# Designing an antibody Fv against a Blastomonas tail assembly chaperone E/41/14-like protein

The target is a tail assembly chaperone E/41/14-like protein from Blastomonas, possibly a single domain of it.

Target sequence: MAAQTIHRLKHPVALQFRQSDGSIRDESITELKLRRPAARDLRLVDSYGSQMVGMMIALIAALSGQEIEVIEKLDAEDFGDLSDVVSDFLPDGPKTGATG

Starting Fv, with heavy chain (HC) and light chain (LC) each numbered sequentially: VH: EVQLQQSGPELVQPGASVKISCKTSGYTFDGPRLHWVKQSHGKSLEWIGGIDTDNGIPSYKQSFKDKATLTVDKSSSTAYMELNSLTSEDSAVYYCATHNFDYWGQGTLVTVSA VL: DILLTQSPAILSVSPGERVSFSCRASQSVHVLFHWFQQRINGSPRLLIEYGSAPASGIPSRFSGSGSGTDFTLTINSVESEDIADYYCQQDLSTPKTFGSGTKLEIK

The predicted pose of the binder on its target:
Amino acid sequence: MAAQTIHRLKHPVALQFRQSDGSIRDESITELKLRRPAARDLRLVDSYGSQMVGMMIALIAALSGQEIEVIEKLDAEDFGDLSDVVSDFLPDGPKTGATG
Amino acid sequence: EVQLQQSGPELVQPGASVKISCKTSGYTFDGPRLHWVKQSHGKSLEWIGGIDTDNGIPSYKQSFKDKATLTVDKSSSTAYMELNSLTSEDSAVYYCATHNFDYWGQGTLVTVSA
Amino acid sequence: DILLTQSPAILSVSPGERVSFSCRASQSVHVLFHWFQQRINGSPRLLIEYGSAPASGIPSRFSGSGSGTDFTLTINSVESEDIADYYCQQDLSTPKTFGSGTKLEIK
């Protein structure tokens, strides 16, 4: 597989689910593994317009192979850290008001 | 190349259970989810659920929550779906697919005898 | 659940014609939206990802457009191998949902 960035969550996402034998199992997501975006993934950026948080949630979900609903359960600190990681992948936007 | 190879067709009696396998090659079980999809004869595609290929945590469409059980075996790169308490309404082709739906298994026909 | 409404149910065209498939979502899905082809006895095949990006190996005659709620799949010049059912799918939220499909026939 292509290179991944592994981000260990400061606040694991706790989940419960029912196993095949009917028992309840407690699990947590402790890390996310993000691939680098292809150009097609950047279409998410254009489609969200000014909805920056929604865009970043969708992009992190796409890059980690996780459902959007899982990314929505992240602590805000981990979301911010992941947003910083993803922002380093994105092309620079036009600078506003600056002349140099 | 990613390939998904499903187990063969099943002919079963009402009330029985079946377990369908989806063996992957070229798809590392390190987090990206696998999806399961039902297609009844002459009908559209219906998402059943998905499962994280690293930690084995599943999610389900509500109508399948008590019908289907999703599991993974990382050592064999194989995902499984068990369908319980089968009725004629469960007769369908069942597919597995990669997290972005770009690769699909060949489908597994389940026929529940009347 | 996000409802996808495909139209028409059947398209009947001659080889070489341009054809368009329509899909409307009950709420915005942005570009978390895909198109699939399914030939008889075959598995679904991803054609268009993110509303407009061709999947790997898809012939250039296939194109997609749209964002939000209204999406279109277009085949520039239909070929006999394009006889199939075509499905739209939203990937924004669980449960993932598919349209009811459009059957493409060749006259």
């Amino acid at each position: 597989m292509a290179a991944q960035t592994i981000h260990r969550l400061k606040h694991p996402v706790a989940l419960q689910f029912r196993q095949s034998d009917g028992s309840i199992r407690d699990e947590s997501i402790t890390e996310l593994k993000l691939r680098r975006p292809a150009a097609r993934d950047l279409r998410l950026v254009d489609s969200y317009g000014s909805q920056m948080v929604g865009m970043m949630i969708a992009l992190i979900a796409a890059l980690s192979g996780q459902e959007i609903e899982v990314i929505e359960k992240l602590d805000a600190e981990d979301f911010g850290d992941l947003s910083d990681v993803v922002s380093d992948f994105l092309p620079d936007g036009p600078k506003t008001g600056a002349t140099g | 190349e990613v390939q998904l190879q499903q187990s063969g067709p099943e002919l079963v009696q009402p009330g029985a259970s079946v377990k369908i396998s989806c063996k992957t090659s070229g798809y590392t079980f390190d987090g990206p989810r696998l999806h399961w999809v039902k297609q009844s004869h002459g009908k559209s595609l219906e998402w059943i659920g998905g499962i994280d290929t690293d930690n084995g945590i599943p999610s389900y469409k509500q109508s399948f929550k008590d019908k289907a059980t999703l599991t993974v075996d990382k050592s064999s790169s194989t995902a499984y779906m068990e369908l319980n308490s089968l009725t004629s309404e469960d007769s369908a082709v069942y597919y597995c697919a990669t997290h972005n739906f770009d690769y699909w298994g060949q489908g597994t026909l389940v026929t529940v005898s009347a | 659940d996000i409802l996808l409404t495909q139209s028409p149910a059947i398209l009947s065209v001659s080889p070489g014609e341009r054809v368009s498939f329509s899909c409307r979502a009950s709420q915005s899905v942005h570009v978390l939206f895909h198109w699939f082809q399914q030939r008889i006895n075959g598995s679904p095949r991803l054609l268009i990802e993110y509303g407009s990006a061709p999947a790997s190996g898809i012939p250039s005659r296939f194109s997609g457009s749209g964002s939000g709620t209204d999406f279109t799949l277009t085949i520039n010049s239909v070929e006999s191998e394009d006889i199939a059912d075509y499905y739209c799918q939203q990937d924004l939220s669980t449960p993932k949902t598919f349209g009811s499909g459009t059957k493409l026939e060749i006259k």

Every structure and binding outcome here is a computed prediction, and none has been measured experimentally.

## The acidic patch and the helix around L44

The first mutant carries LC S93D in CDR-L3, where the serine only grazes target E69. The prediction is a regression from the starting Fv, which remains the working design. The aspartate places its carboxylate close to that of E69, and repulsion between them is the likely cost. Elsewhere, LC Y50 loses its hydrogen bond to target D41.

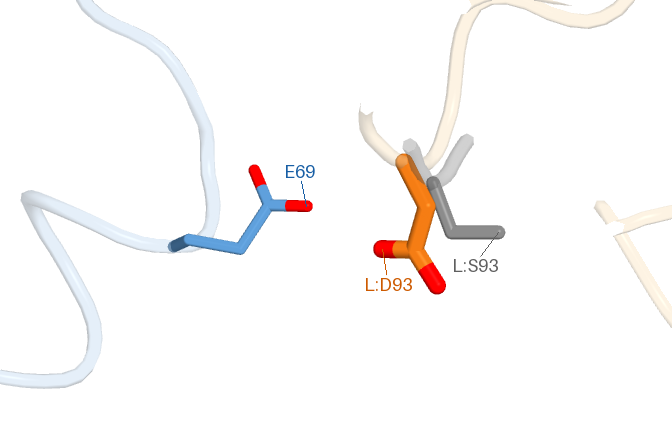
LC S93D beside target E69, with the old side chain in gray, the new one in orange and the target's residues in blue. These views use one predicted model apiece and draw its polar contacts as dashes; the discussion ignores those that don't recur across predictions.

HC R33F replaces a CDR-H1 arginine that lies against target Q66 and E67, forms a salt bridge with E67 and makes a backbone hydrogen bond to G65. In the model, this mutant's engagement with the target likely fades, and the edit is dropped. Phenylalanine keeps the backbone bond and still touches E67, but gives up the salt bridge and the contact with Q66. A broad, rigid ring may suit this polar loop poorly, although this mutant cannot separate the effect of shape from that of charge.

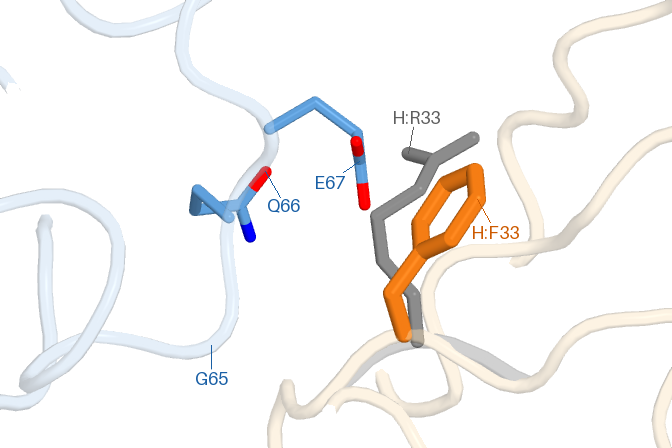
HC R33F with target G65, Q66 and E67.

LC V31Y changes a CDR-L1 valine that rests on the helical target residues R43, L44 and S47. The modelled association seems to deteriorate, so valine stays. The tyrosine lies against D46 and S47 and leaves R43 and L44 behind. It is probably too large for the spot that a compact aliphatic side chain fills.

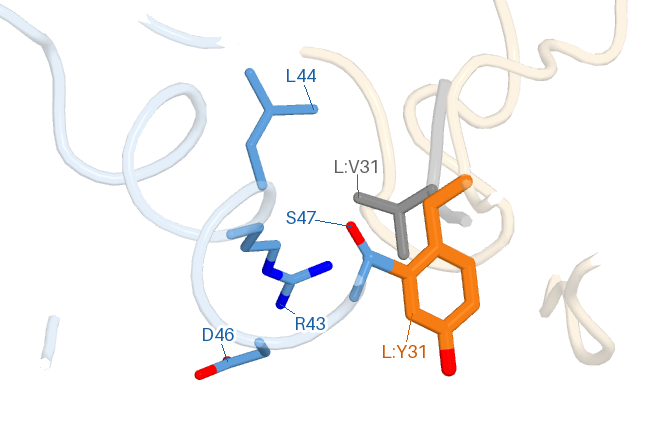
LC V31Y with target R43, L44, D46 and S47.

## CDR-H1 and the light-chain loops

HC D30E lengthens an acidic CDR-H1 residue that makes only glancing contact with target Q4 and K33. Predicted affinity is neither gained nor lost, and the working design keeps aspartate. Glutamate brushes the same residues just as lightly, so the extra methylene apparently reaches nothing useful.

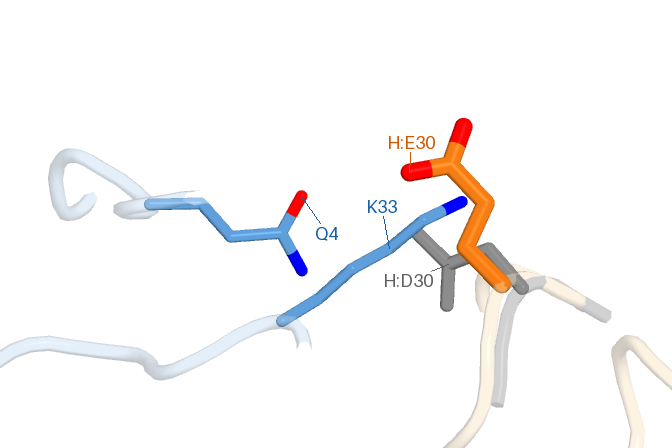
HC D30E near target Q4 and K33.

HC R33I/LC H30I edits both chains. HC R33 is the arginine paired with target E67, while LC H30, in CDR-L1, leans on target Y48 and hydrogen bonds to the backbone of S47. The computed result is a large regression, and neither edit is kept. The model cannot place this mutant on the target with confidence, so there are no new contacts to interpret. Nor can this pair alone show which edit is responsible.

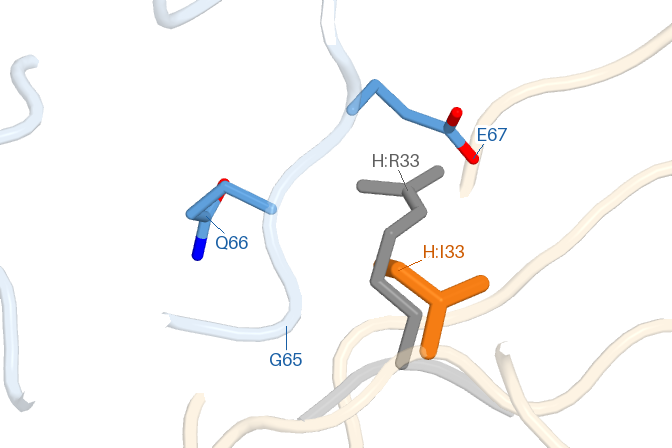
HC R33I with target G65, Q66 and E67.

LC A53I/L92Q alters two lightly engaged residues. LC A53 in CDR-L2 skims target R40 and R43, and LC L92 in CDR-L3 skims Y48 and I68. Predicted engagement weakens, and the pair is set aside. The isoleucine does settle against R43, but the glutamine only brushes I68, E69 and E72, and LC H30 loses its hydrogen bond to S47. The added packing apparently does not offset the other changes, though the loss cannot be assigned to either edit.

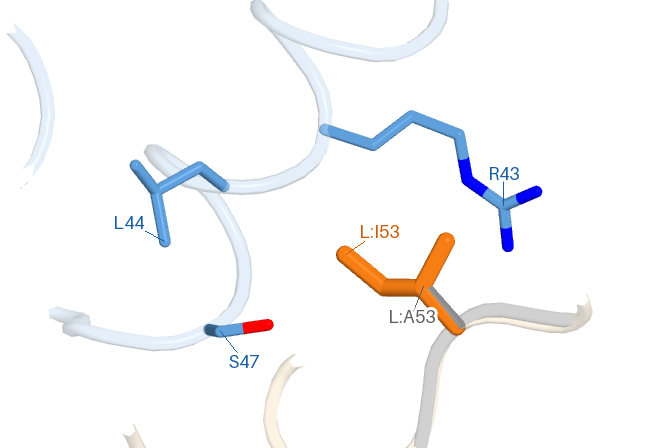
LC A53I with target R43, L44 and S47, the old binder laid onto the new pose.

## The G65 loop and Y48

HC H99F sits in CDR-H3, where the histidine lies against target G65. The modelled association seems to improve, and this mutant becomes the working design. Phenylalanine spreads across A62, G65 and Q66, where a helix gives way to a loop. Alanine and glycine leave a shallow surface with exposed backbone, which a larger, less polar ring probably covers better. LC E49 also draws closer against target R40, while the hydrogen bond from LC H30 to S47 disappears.

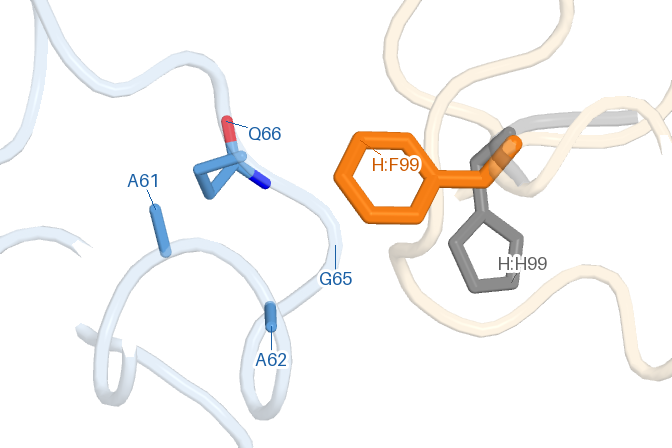
HC H99F with target A61, A62, G65 and Q66.

LC H30I now comes alone, replacing a histidine whose remaining contact is with target Y48. Predicted affinity falls sharply, and once again no reliable bound arrangement emerges. Histidine is retained. Since its hydrogen bond to S47 is already absent from the working design, the likelier explanation is that a flat ring fits against Y48 in a way that branched isoleucine cannot. This edit could by itself account for the result of HC R33I/LC H30I.

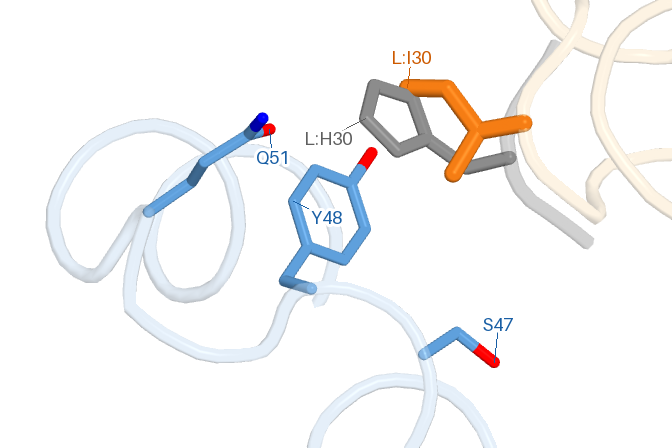
LC H30I with target S47, Y48 and Q51.

## Around the rim of the interface

HC P58T replaces a CDR-H2 proline that rests on F17, in one of the target's strands. The model shows a regression from the working design, so proline stays. Threonine makes only faint contact with F17 and R25, and HC R33 slips away from target Q66. Proline rings often sit well against aromatic faces, and this one may also steady the loop's conformation.

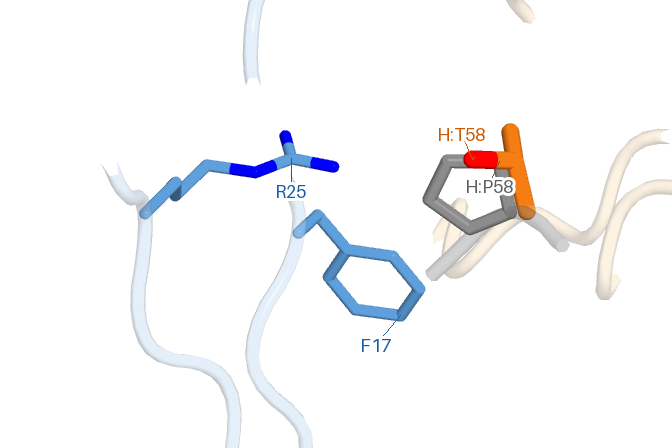
HC P58T with target F17 and R25.

LC T94K changes a CDR-L3 threonine that lies against target E67 and E69 and hydrogen bonds to E69 through both side chain and backbone. Engagement likely fades in the prediction, and the edit is not carried forward. Lysine forms a salt bridge with E67 and keeps the backbone bond, but the side-chain bond to E69 is lost, as is the bond from HC G31 to target Q66. Because LC K96 already pairs with E67, another positive charge may be worth less than a short, well-placed hydroxyl.

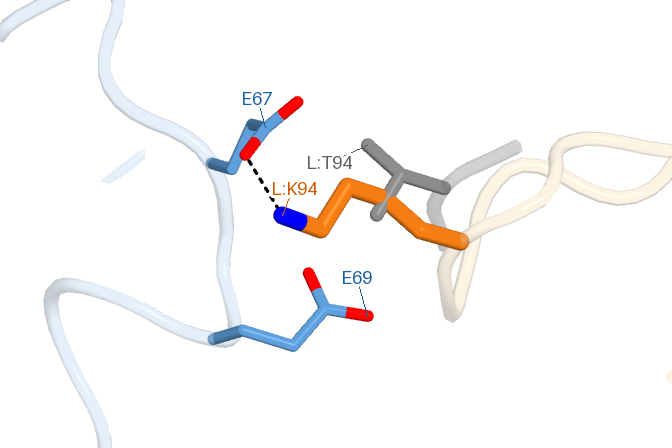
LC T94K with target E67 and E69.

LC V31I returns to the valine, which in the working design touches target L44 and S47. The computed association seems to hold, and valine is kept. Isoleucine preserves both contacts and reaches R43 as well. Taken with LC V31Y, this suggests that the site tolerates a slightly longer aliphatic group more readily than a large ring.

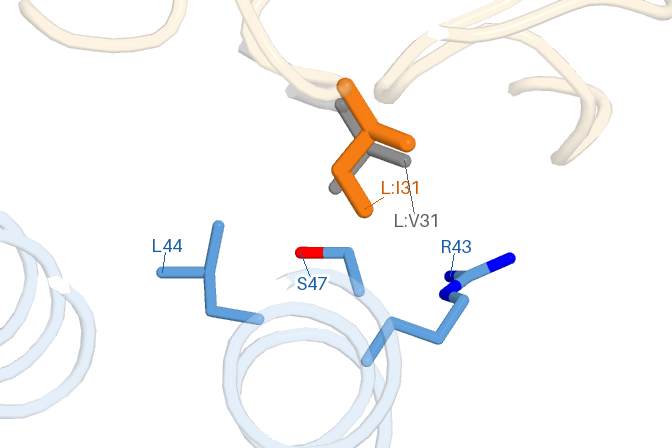
LC V31I with target R43, L44 and S47.

LC S52N replaces a CDR-L2 serine that hydrogen bonds to target R43. Predicted affinity is essentially unchanged, and the working design stays as it is. Asparagine bonds to the same arginine, so either small polar residue seems able to do the job. A new hydrogen bond between framework residue HC T69 and target S20 brings no evident benefit.

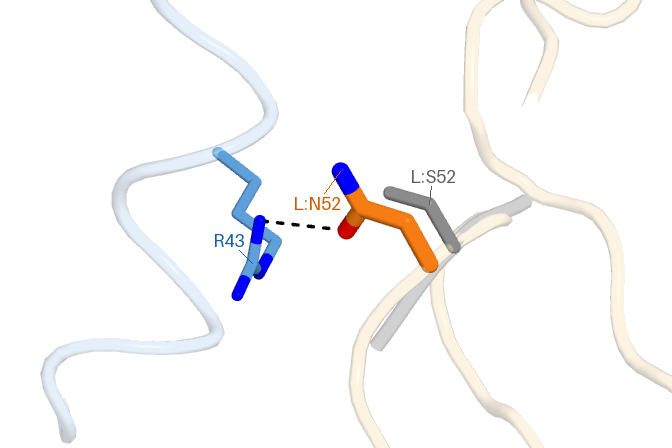
LC S52N with target R43.

## The strand at I29 and the neighboring loop

HC N55F changes a CDR-H2 asparagine that scarcely reaches target I29. The prediction is an improvement, and the edit joins HC H99F in the working design. The phenyl ring lies directly against I29. Covering this hydrophobic strand residue with a nonpolar partner is the probable source of the gain.

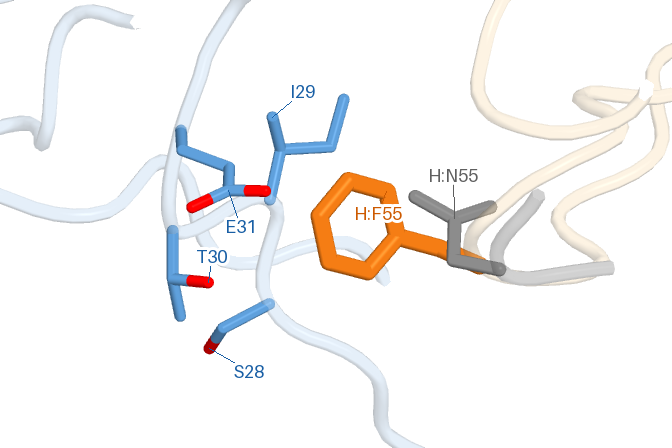
HC N55F with target S28, I29, T30 and E31.

HC F55Y/F99Y adds a hydroxyl to each of the introduced rings, one resting on target I29 and the other on A62, G65 and Q66. Modelled engagement likely remains steady, so both phenylalanines stay. The tyrosines preserve that packing. HC Y55 adds hydrogen bonds to T30 and the backbone of T30 and E31, and HC Y99 bonds to the backbone of A61 and Q66. Target E67 gains a hydrogen bond from HC S59 but loses its salt bridge with LC K96. The new bonds may simply repay the cost of taking polar groups out of water, or the two edits may offset each other.

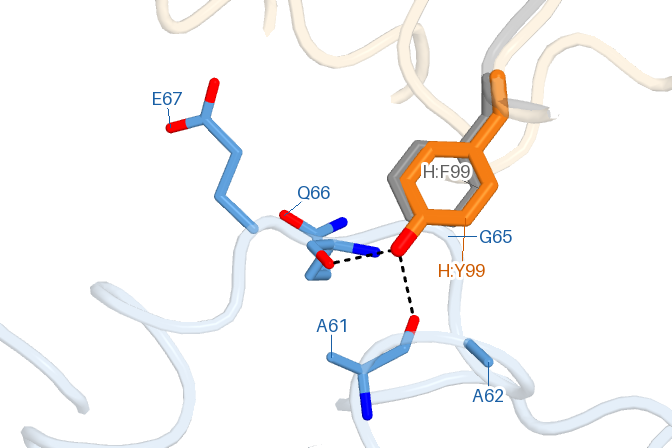
HC F99Y with target A61, A62, G65, Q66 and E67.

HC R33I/D52N removes two opposite charges. HC R33 contacts target G65, Q66 and E67, including the salt bridge, and HC D52 in CDR-H2 hydrogen bonds to Q66. The predicted association seems to improve, and both edits enter the working design. Isoleucine keeps only the backbone bond to G65, while asparagine preserves the bond to Q66. The contacts do not explain the gain. Perhaps a neutral pair is easier to bury, or removing the aspartate eases repulsion from an acidic surface, but neither edit can be credited alone. The arginine's salt bridge is evidently dispensable in this setting, so the cost of HC R33F may have had more to do with its ring.

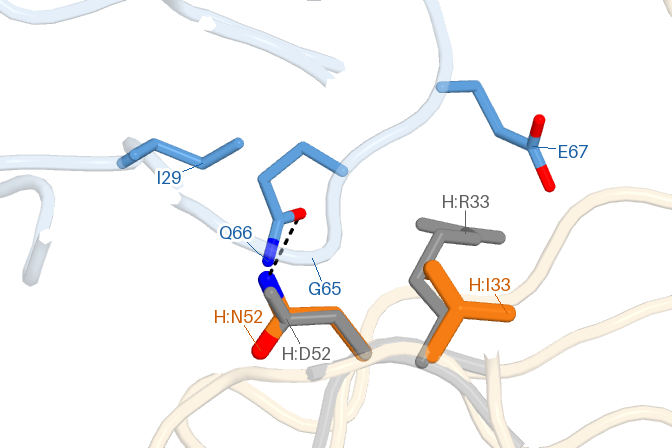
HC R33I/D52N with target I29, G65, Q66 and E67.

## The surface around L44

HC H35N/LC L32F changes a CDR-H1 histidine that grazes target E67 and a CDR-L1 leucine that rests on target L44. Predicted affinity drops steeply, and the pair is discarded. The asparagine has no stable contact with the target. The phenylalanine keeps L44 and reaches A58, but LC Y50 loses its hydrogen bond to D41 and its contact with R43. The larger ring may displace that tyrosine, or the histidine may have supported the surrounding loops.

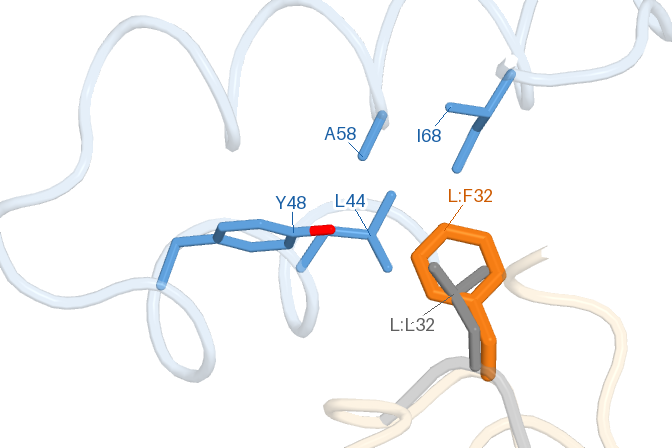
LC L32F with target L44, Y48, A58 and I68.

HC G31S/LC L32K replaces that leucine together with a CDR-H1 glycine whose backbone hydrogen bonds to target Q66. The model gives a regression, and neither edit is adopted. Serine loses the Q66 bond and only brushes G65, while neighboring HC I33 loses its backbone bond to G65. Lysine still touches L44 but brings a charge to a nonpolar surface. Either the disturbed loop or the misplaced charge could explain the loss.

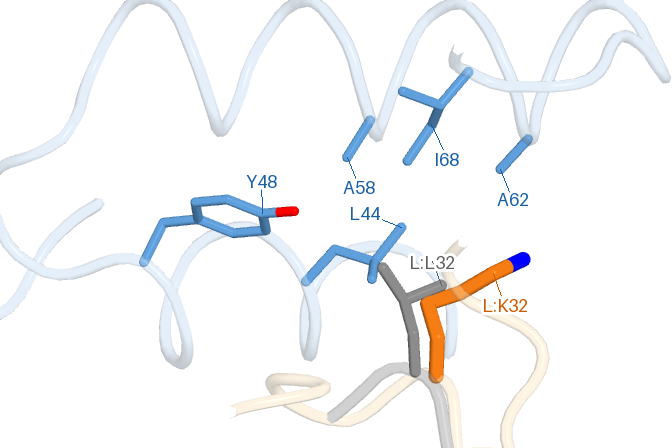
LC L32K with target L44, Y48, A58, A62 and I68.

## What the target wants from a binder

The best design overall carries HC R33I/D52N/N55F/H99F with an unchanged LC. Its modelled interface is confident, and it is predicted to bind far better than the starting Fv.

Final sequence: VH: EVQLQQSGPELVQPGASVKISCKTSGYTFDGPILHWVKQSHGKSLEWIGGINTDFGIPSYKQSFKDKATLTVDKSSSTAYMELNSLTSEDSAVYYCATFNFDYWGQGTLVTVSA VL: DILLTQSPAILSVSPGERVSFSCRASQSVHVLFHWFQQRINGSPRLLIEYGSAPASGIPSRFSGSGSGTDFTLTINSVESEDIADYYCQQDLSTPKTFGSGTKLEIK

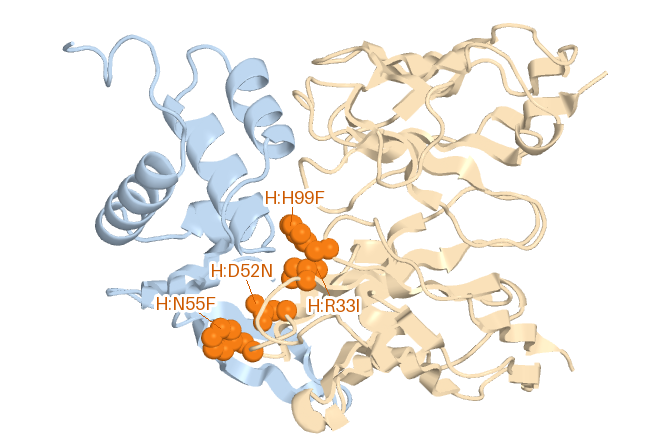
The whole final complex, with the target in pale blue, the binder in pale orange and the side chains that differ from the start as orange spheres.

The predictions favor aromatic rings at HC 55, over target I29, and at HC 99, over A62, G65 and Q66. Phenylalanine suffices, and tyrosine at both adds no net benefit. Along the target's strands, they favor proline at HC 58 against F17, beside the nonpolar contacts of HC I57. At the G65 loop, they favor the neutral combination of HC I33 and N52, with the backbone bonds from HC G31 and I33 intact.

On the LC side, the predictions favor histidine at 30 against target Y48, valine or isoleucine at 31, serine or asparagine at 52 for R43, and threonine at 94 for E69. Leucine at LC 32 is the prudent choice against L44, although its replacements appear only in paired edits. LC E49, Y50 and K96 supply polar partners for target R40, D41 and E67, but are not themselves varied.

The predictions disfavor an acid at LC 93, large rings at LC 31 or HC 33, lysine at LC 94 and especially isoleucine at LC 30. Overall, they favor close-fitting nonpolar cover and preserved backbone bonds over simply adding salt bridges or hydrogen bonds.